# Nanobody swaps against a T9SS type A sorting domain-containing protein

The target is a T9SS type A sorting domain-containing protein from the Bacteroidota/Chlorobiota group.

Target sequence: MVAGSFNLSQNFPNPFNPTTNIRFSIPNSALTTLKVYNMVGQEVATLVNGQKEAGVYFVDFDASKLASGVYLYKLQSGSYVETKKMVLVK

Starting nanobody, numbered sequentially along the chain: QVQLQESGGGLVQPGGSLRLSCAASGDISGVVLMGWYRQAPGHQRELVAVKDTDDLSQYTESVKGRFTISRDNARKMVYLQMNSLKPEDTAVYYCNALFDPRYDDDDDFYSYWGQGTQVTVSS

A model of the two together, with the target as the first chain:
Amino acid sequence: MVAGSFNLSQNFPNPFNPTTNIRFSIPNSALTTLKVYNMVGQEVATLVNGQKEAGVYFVDFDASKLASGVYLYKLQSGSYVETKKMVLVK
Amino acid sequence: QVQLQESGGGLVQPGGSLRLSCAASGDISGVVLMGWYRQAPGHQRELVAVKDTDDLSQYTESVKGRFTISRDNARKMVYLQMNSLKPEDTAVYYCNALFDPRYDDDDDFYSYWGQGTQVTVSS
Repeated sequence: MVAGSFNLSQNFPNPFNPTTNIRFSIPNSALTTLKVYNMVGQEVATLVNGQKEAGVYFVDFDASKLASGVYLYKLQSGSYVETKKMVLVK
Repeated sequence: QVQLQESGGGLVQPGGSLRLSCAASGDISGVVLMGWYRQAPGHQRELVAVKDTDDLSQYTESVKGRFTISRDNARKMVYLQMNSLKPEDTAVYYCNALFDPRYDDDDDFYSYWGQGTQVTVSS
């Protein structure tokens, strides 16, 4: 699937227990990170870190070792930056 | 910079109520979450409640149905209404603001904390 724009989608399912999927798209090859942070801004996972071709990506996140609560996930690809929130309910 | 000032703590009997207030000052435009945490002697600081600028709120299980977090964005205030207080709610309560700088190469969030306000539930 070819992406025409940057996008970070809301995770699905949300709320989730303990796994969810995060979809994003990038229209150009770029150094790309997707990181998860807790409610006080500490990084708790890195899901993507590397050069990525243009495309649409689906990334599984397994939070089985994390406590219930709100988490943030942040996509950075080149100069594009977007953050969304997800709710872990165990 | 964001500065946070808590108020409203005190001594209350079991079953009583308190309302905590947190006044935020500075540039709060980047604040994505605000919340209340508490720390009892001999324990780690734990989440009590968190709220975003819209409809998302989350509570720790032990306070659900008893505590309500709310925000007044115009006054830059966040509140914690604590009803049906129990001795196990005794702790220092801290306000927190989570800031997203949204800079191109900056993927860090920054957490601002208040000084804390003591809540004591004792007969």

All structures and binding effects here come from computational prediction, not measurement.

## Round 1: N96F

Q: The binder's Asn96, in CDR3, only grazes target Met39 and Val40. Is the N96F variant predicted to be a stronger binder?

A: No, a far weaker one, so the starting design remains the incumbent. The variant has no reliable modelled pose. A phenyl ring may be too bulky for this spot, despite its hydrophobic neighbours.

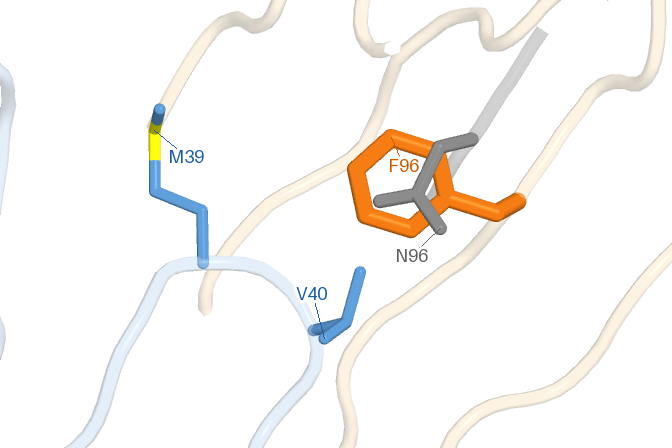
N96F near target Met39 and Val40, with the old side chain gray, the new one orange and target residues blue. Only one of the repeated predictions is pictured each time, with dashes for its possible hydrogen bonds; the text counts only contacts that most of the models share.

## Round 2: L33W

Q: The binder's Leu33, in CDR1, rests against target Met39, Val70 and Lys85. Is L33W predicted to disrupt association?

A: Yes, association suffers, and the swap is dropped. No dependable pose emerges. Tryptophan keeps the position hydrophobic, but its broad, rigid ring probably fits poorly where leucine sat.

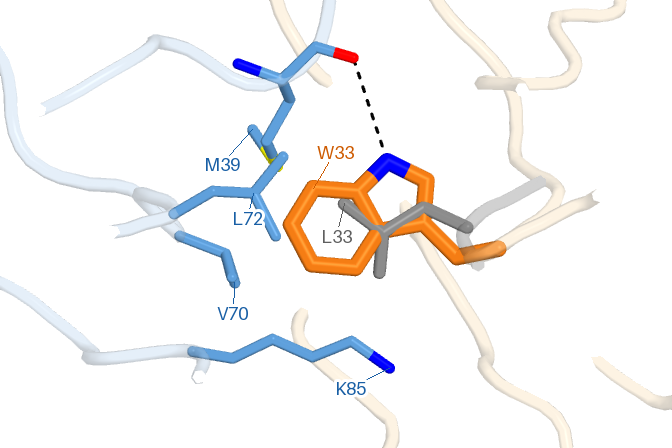
L33W with target Met39, Val70, Leu72 and Lys85.

## Round 3: D108P

Q: The binder's Asp108, in CDR3, brushes target Tyr37 and Lys74. Which is predicted to bind more tightly, D108P or the incumbent?

A: The D108P variant, which becomes the incumbent. Pro108 lies against the target's Tyr37, and its backbone hydrogen-bonds to Lys74. Proline offers the aromatic ring a nonpolar surface and may also hold the loop in a useful shape.

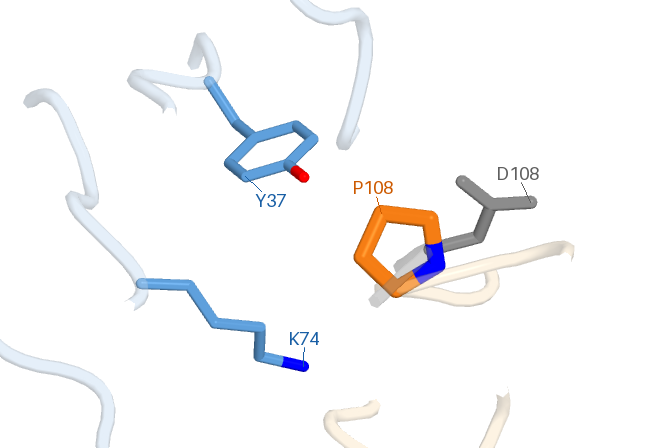
D108P beside target Tyr37 and Lys74.

## Round 4: D105P

Q: The binder's Asp105, in the same loop, hydrogen-bonds to target Gln76. True or false: D105P changes predicted binding very little.

A: False; it deteriorates sharply, and the incumbent stays. The variant cannot be placed with confidence. Proline's side chain cannot make that hydrogen bond, and its ring may forbid a backbone shape needed here.

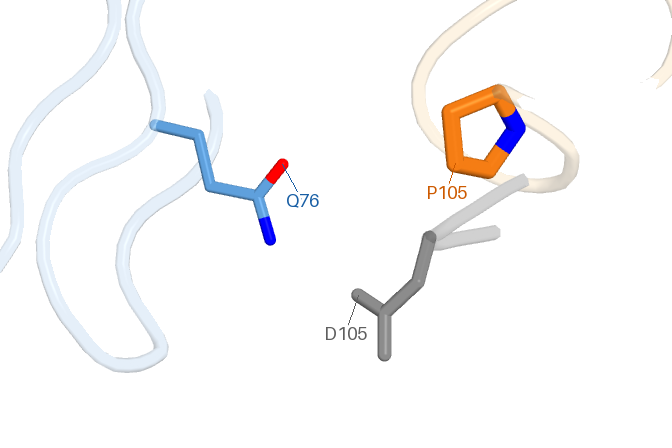
D105P laid onto the earlier design's pose, near target Gln76.

## Round 5: F109R

Q: The binder's Phe109, in CDR3, nestles among target Tyr37, Gly41, Leu72, Lys74 and Thr83. Does F109R enhance predicted binding?

A: No, it greatly reduces it and is discarded. No trustworthy pose is found. Arginine likely suits this patch badly, replacing a flat hydrophobic ring with a positive charge close to the target's Lys74.

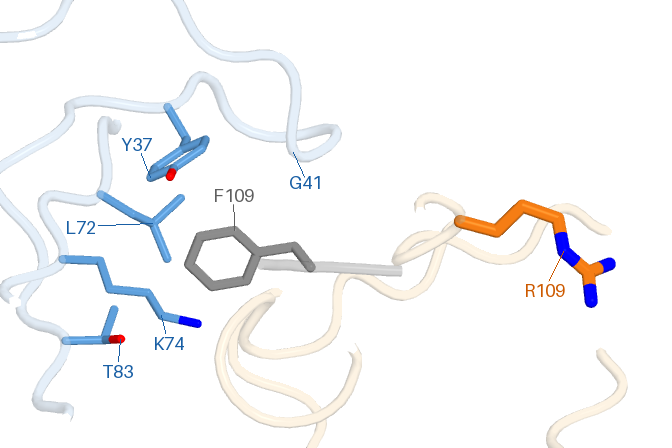
F109R laid onto the earlier design's pose, among target Tyr37, Gly41, Leu72, Lys74 and Thr83.

## Round 6: R102I

Q: The binder's Arg102, in CDR3, makes only glancing contact with target Lys74 and Val81. Does R102I improve on the incumbent's predicted binding?

A: No, it declines, so arginine stays. Ile102 finds no lasting contact. Binder Ser111 gains a hydrogen bond to the backbone of target Val40, but Pro108 loses its backbone bond to target Lys74. Arginine may support the loop's arrangement more than its light contacts suggest.

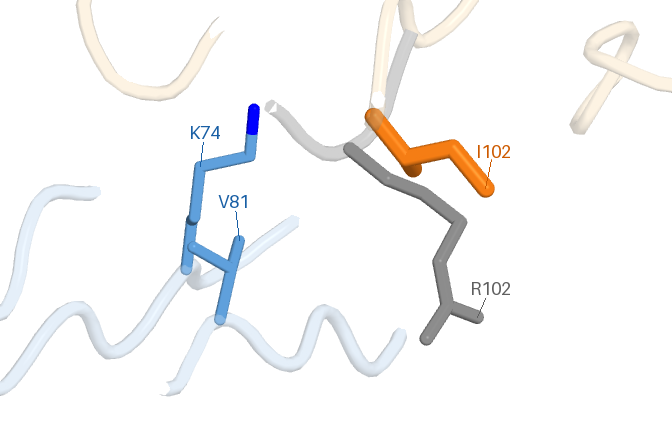
R102I near target Lys74 and Val81.

## Round 7: Q58L

Q: The binder's Gln58, in CDR2, leans on target Val70. Is the Q58L variant predicted to be a stronger binder?

A: Yes, and it takes over as the incumbent. Leu58 settles against target Gly69, while binder Tyr103 and Ser111 pick up packing with target Val81 and Val40, respectively. Leucine plausibly suits this nonpolar stretch of strand better than a polar amide does.

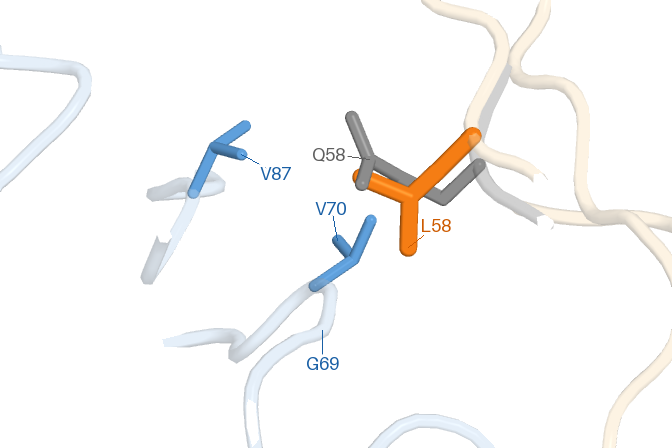
Q58L with target Gly69, Val70 and Val87.

## Round 8: M34V

Q: The binder's Met34, in CDR1, has no consistent contact with the target. Is M34V predicted to disrupt association?

A: No, association is essentially unaffected, and the incumbent stands. Val34 also stays clear of the target. This side chain usually points into a nanobody's core, which may accept either hydrophobic residue.

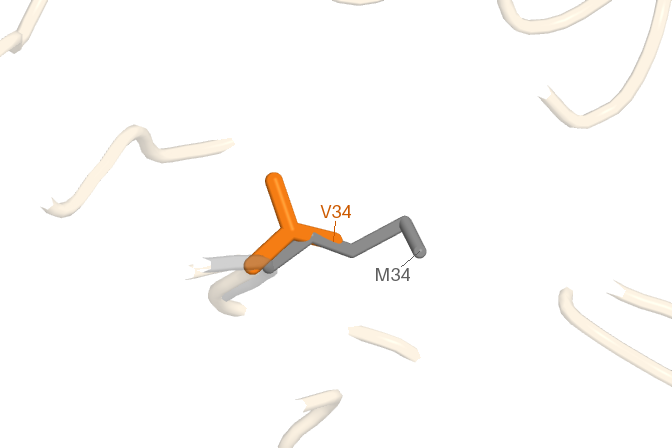
M34V, with no target residue close enough to be drawn.

## Round 9: V50N

Q: The binder's Val50, in CDR2, sits against target Met39. Which is predicted to bind more tightly, V50N or the incumbent?

A: The incumbent, by a wide margin. Asn50 only skims target Met39 and Val70, and binder Leu33 and Leu56 both lose their hold on Val70. Binder Asp105 gains a hydrogen bond to target Gln76. An amide probably unsettles this hydrophobic cluster, where shedding its water earns little in return.

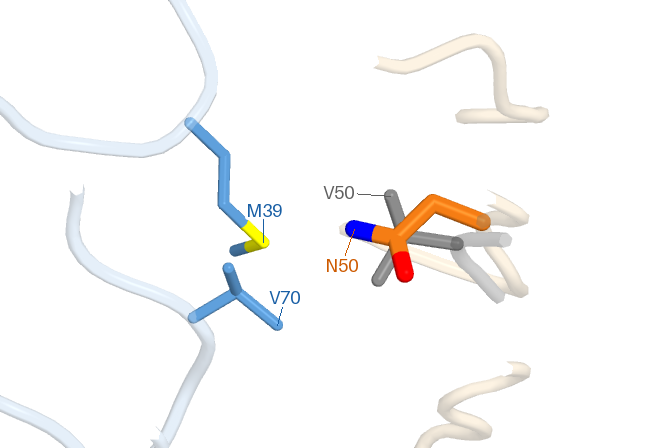
V50N beside target Met39 and Val70.

## Round 10: F109V

Q: The binder's Phe109 spans target Tyr37, Gly41, Leu72, Lys74 and Thr83. True or false: F109V changes predicted binding very little.

A: False; it deteriorates, and phenylalanine stays. Val109 reaches only Tyr37 and Leu72 of that patch. Binder Val32 and Asp100 gain packing with target Leu72 and Thr83, but binder Leu33 slips off target Lys85, and binder Arg102 and Tyr103 lose their grip on target Val81. Valine seems to offer suitable chemistry but too little surface.

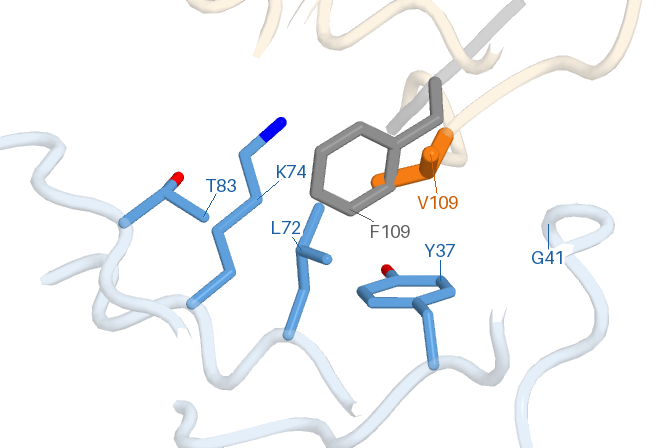
F109V among target Tyr37, Gly41, Leu72, Lys74 and Thr83.

## Round 11: L98I + F109M

Q: In CDR3, the binder's Leu98 presses against target Met39, Val40 and Leu72, while Phe109 covers the adjoining patch around target Tyr37 and Lys74. Does L98I + F109M enhance predicted binding?

A: No, it reduces it severely, and neither swap is kept. The model reaches no convincing pose. Both new residues are hydrophobic, which suggests a problem of shape, but this round cannot separate their effects.

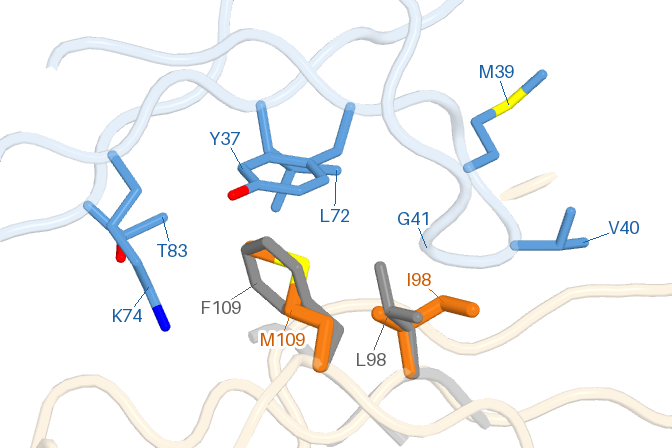
L98I + F109M laid onto the earlier design's pose, with target Tyr37, Met39, Val40, Gly41, Leu72, Lys74 and Thr83.

## Round 12: L33I

Q: The binder's Leu33 lies among target Met39, Val70 and Lys85. Does L33I improve on the incumbent's predicted binding?

A: No, it declines steeply, so leucine stays. The variant's placement is uncertain. Isoleucine has leucine's size but branches nearer the backbone. Together with L33W, this suggests the site selects for shape as well as hydrophobicity.

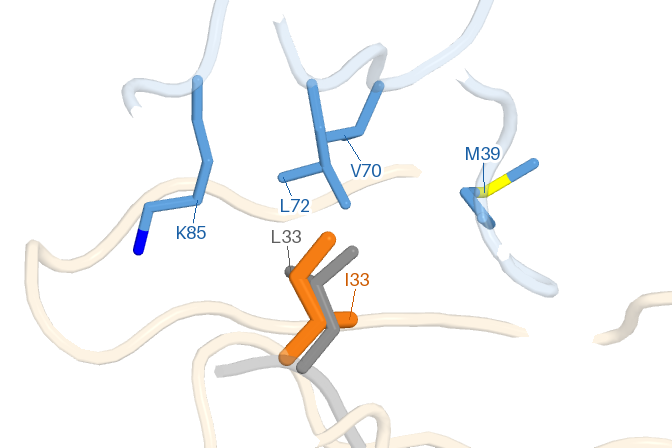
L33I with target Met39, Val70, Leu72 and Lys85.

## Round 13: P101I + R102Q

Q: In CDR3, the binder's Pro101 has no stable target contact, while Arg102 now forms a salt bridge with target Glu82 and a hydrogen bond to the backbone of Val81. Is P101I + R102Q predicted to be a stronger binder?

A: No, it is weaker, and the incumbent holds. The backbone of Ile101 hydrogen-bonds to target Lys74, but Gln102 merely brushes Lys74 and Val81. Binder Asp105 gains a hydrogen bond to target Gln76, Pro108 gains packing with target Lys74, and Ser111 trades packing with target Val40 for a bond to its backbone. Losing the salt bridge may matter, though removing proline could also loosen the loop.

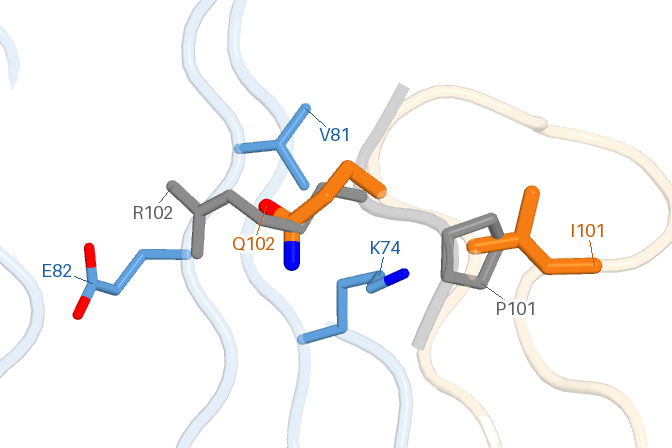
P101I + R102Q near target Lys74, Val81 and Glu82.

## Round 14: L58T

Q: The binder's Leu58 rests on target Gly69. Is L58T predicted to disrupt association?

A: Yes, association weakens, and the swap is set aside. Thr58 hardly reaches target Gly69 and Val70. Binder Phe109 loses contact with target Lys74, while Asp105 gains a hydrogen bond to target Gln76. Threonine is short and, like the original glutamine, polar, so leucine's advantage probably combines reach with a nonpolar tip.

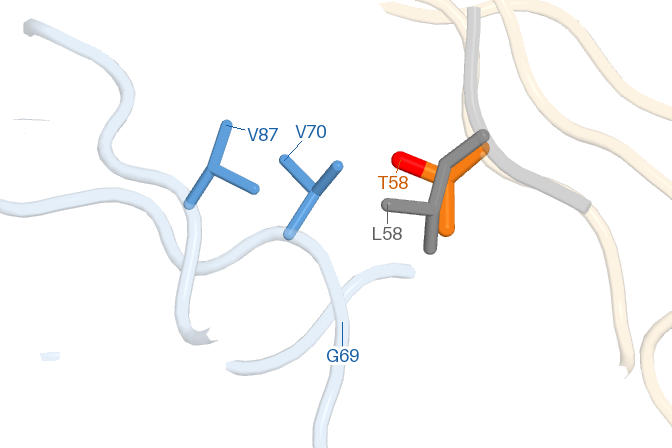
L58T with target Gly69, Val70 and Val87.

## Round 15: L98I

Q: The binder's Leu98 contacts target Met39, Val40 and Leu72. Which is predicted to bind more tightly, L98I alone or the incumbent?

A: The incumbent, by far. Ile98 keeps Met39 and Val40 but misses Leu72. Binder Leu33 shifts from target Met39 to Leu72, and binder Ser111 leaves target Val40. Branching nearer the backbone apparently rearranges the central packing. This swap could account for round 11 by itself, leaving the effect of F109M unknown.

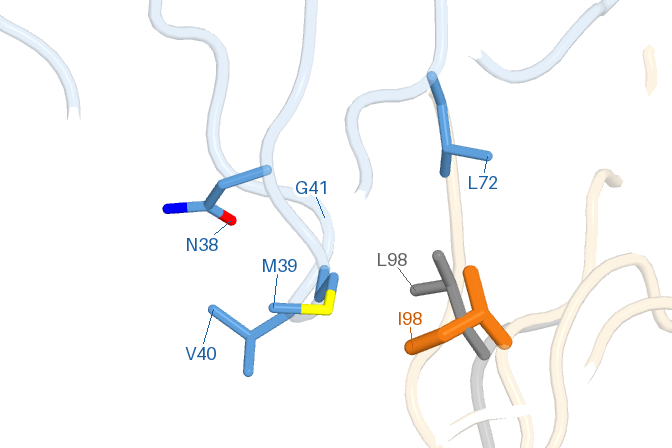
L98I with target Asn38, Met39, Val40, Gly41 and Leu72.

## Round 16: M34V + D107K

Q: Neither the binder's Met34, in CDR1, nor its Asp107, in CDR3, holds a persistent target contact. True or false: M34V + D107K changes predicted binding very little.

A: False; it improves, and the pair joins the incumbent. Neither new residue engages the target steadily, so contacts do not explain the gain. M34V alone made little difference, which points to D107K, although that swap is never tried without it. A lysine might ease charge repulsion within this aspartate-rich loop.

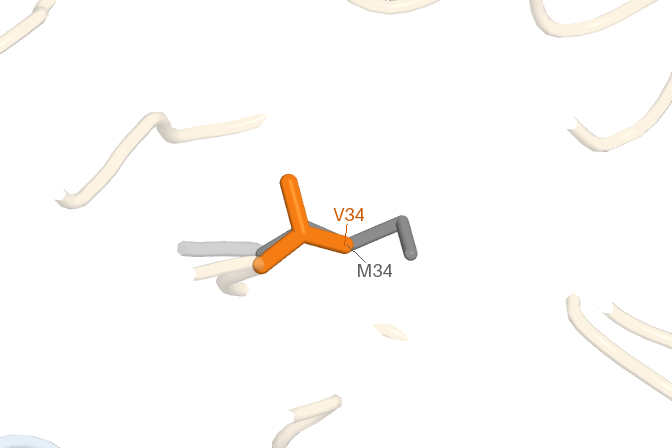
The M34V site, with no target residue close enough to be drawn.

## The resulting design

The best design carries M34V + Q58L + D107K + D108P. It is predicted to bind far better than the start, with a confidently modelled interface.

Final sequence: QVQLQESGGGLVQPGGSLRLSCAASGDISGVVLVGWYRQAPGHQRELVAVKDTDDLSLYTESVKGRFTISRDNARKMVYLQMNSLKPEDTAVYYCNALFDPRYDDDKPFYSYWGQGTQVTVSS

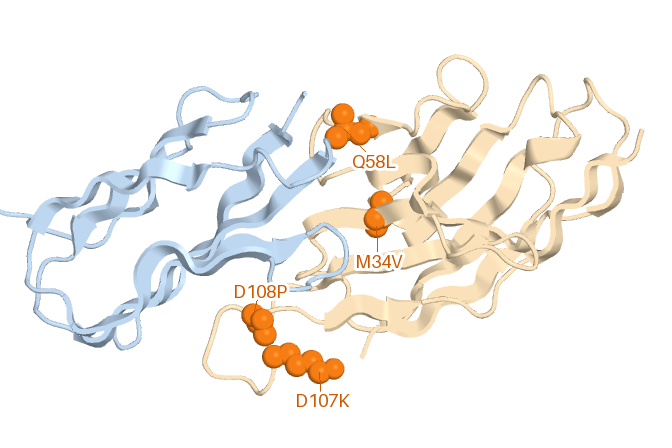
The whole final complex, with the target pale blue, the binder pale orange and side chains that differ from the start as orange spheres.

## What this target wants from a binder

The predictions favor closely fitted hydrophobic side chains around the target's Met39–Val40 loop and neighbouring Val70 and Leu72. On the binder, that means leucine at 33 and 98 and valine at 50, backed by untested framework contacts from Tyr37, Leu47 and Trp113. Binder Phe109 supplies a broad ring for the patch from target Tyr37 to Thr83, with Pro108 alongside. Leucine is favored at binder position 58, joining Leu56 over target Val70 and Val87.

Charged partners complete the modelled interface: binder Asp100, never varied, pairs with target Lys74, and binder Arg102 with target Glu82. Away from direct contact, binder position 34 accepts methionine or valine, and lysine at 107 is favored alongside Val34.

On the binder, the predictions argue against isoleucine at 33 or 98, bulky rings at 33 or 96, polar residues at 50 or 58, a small or positively charged residue at 109, proline at 105, and giving up Arg102.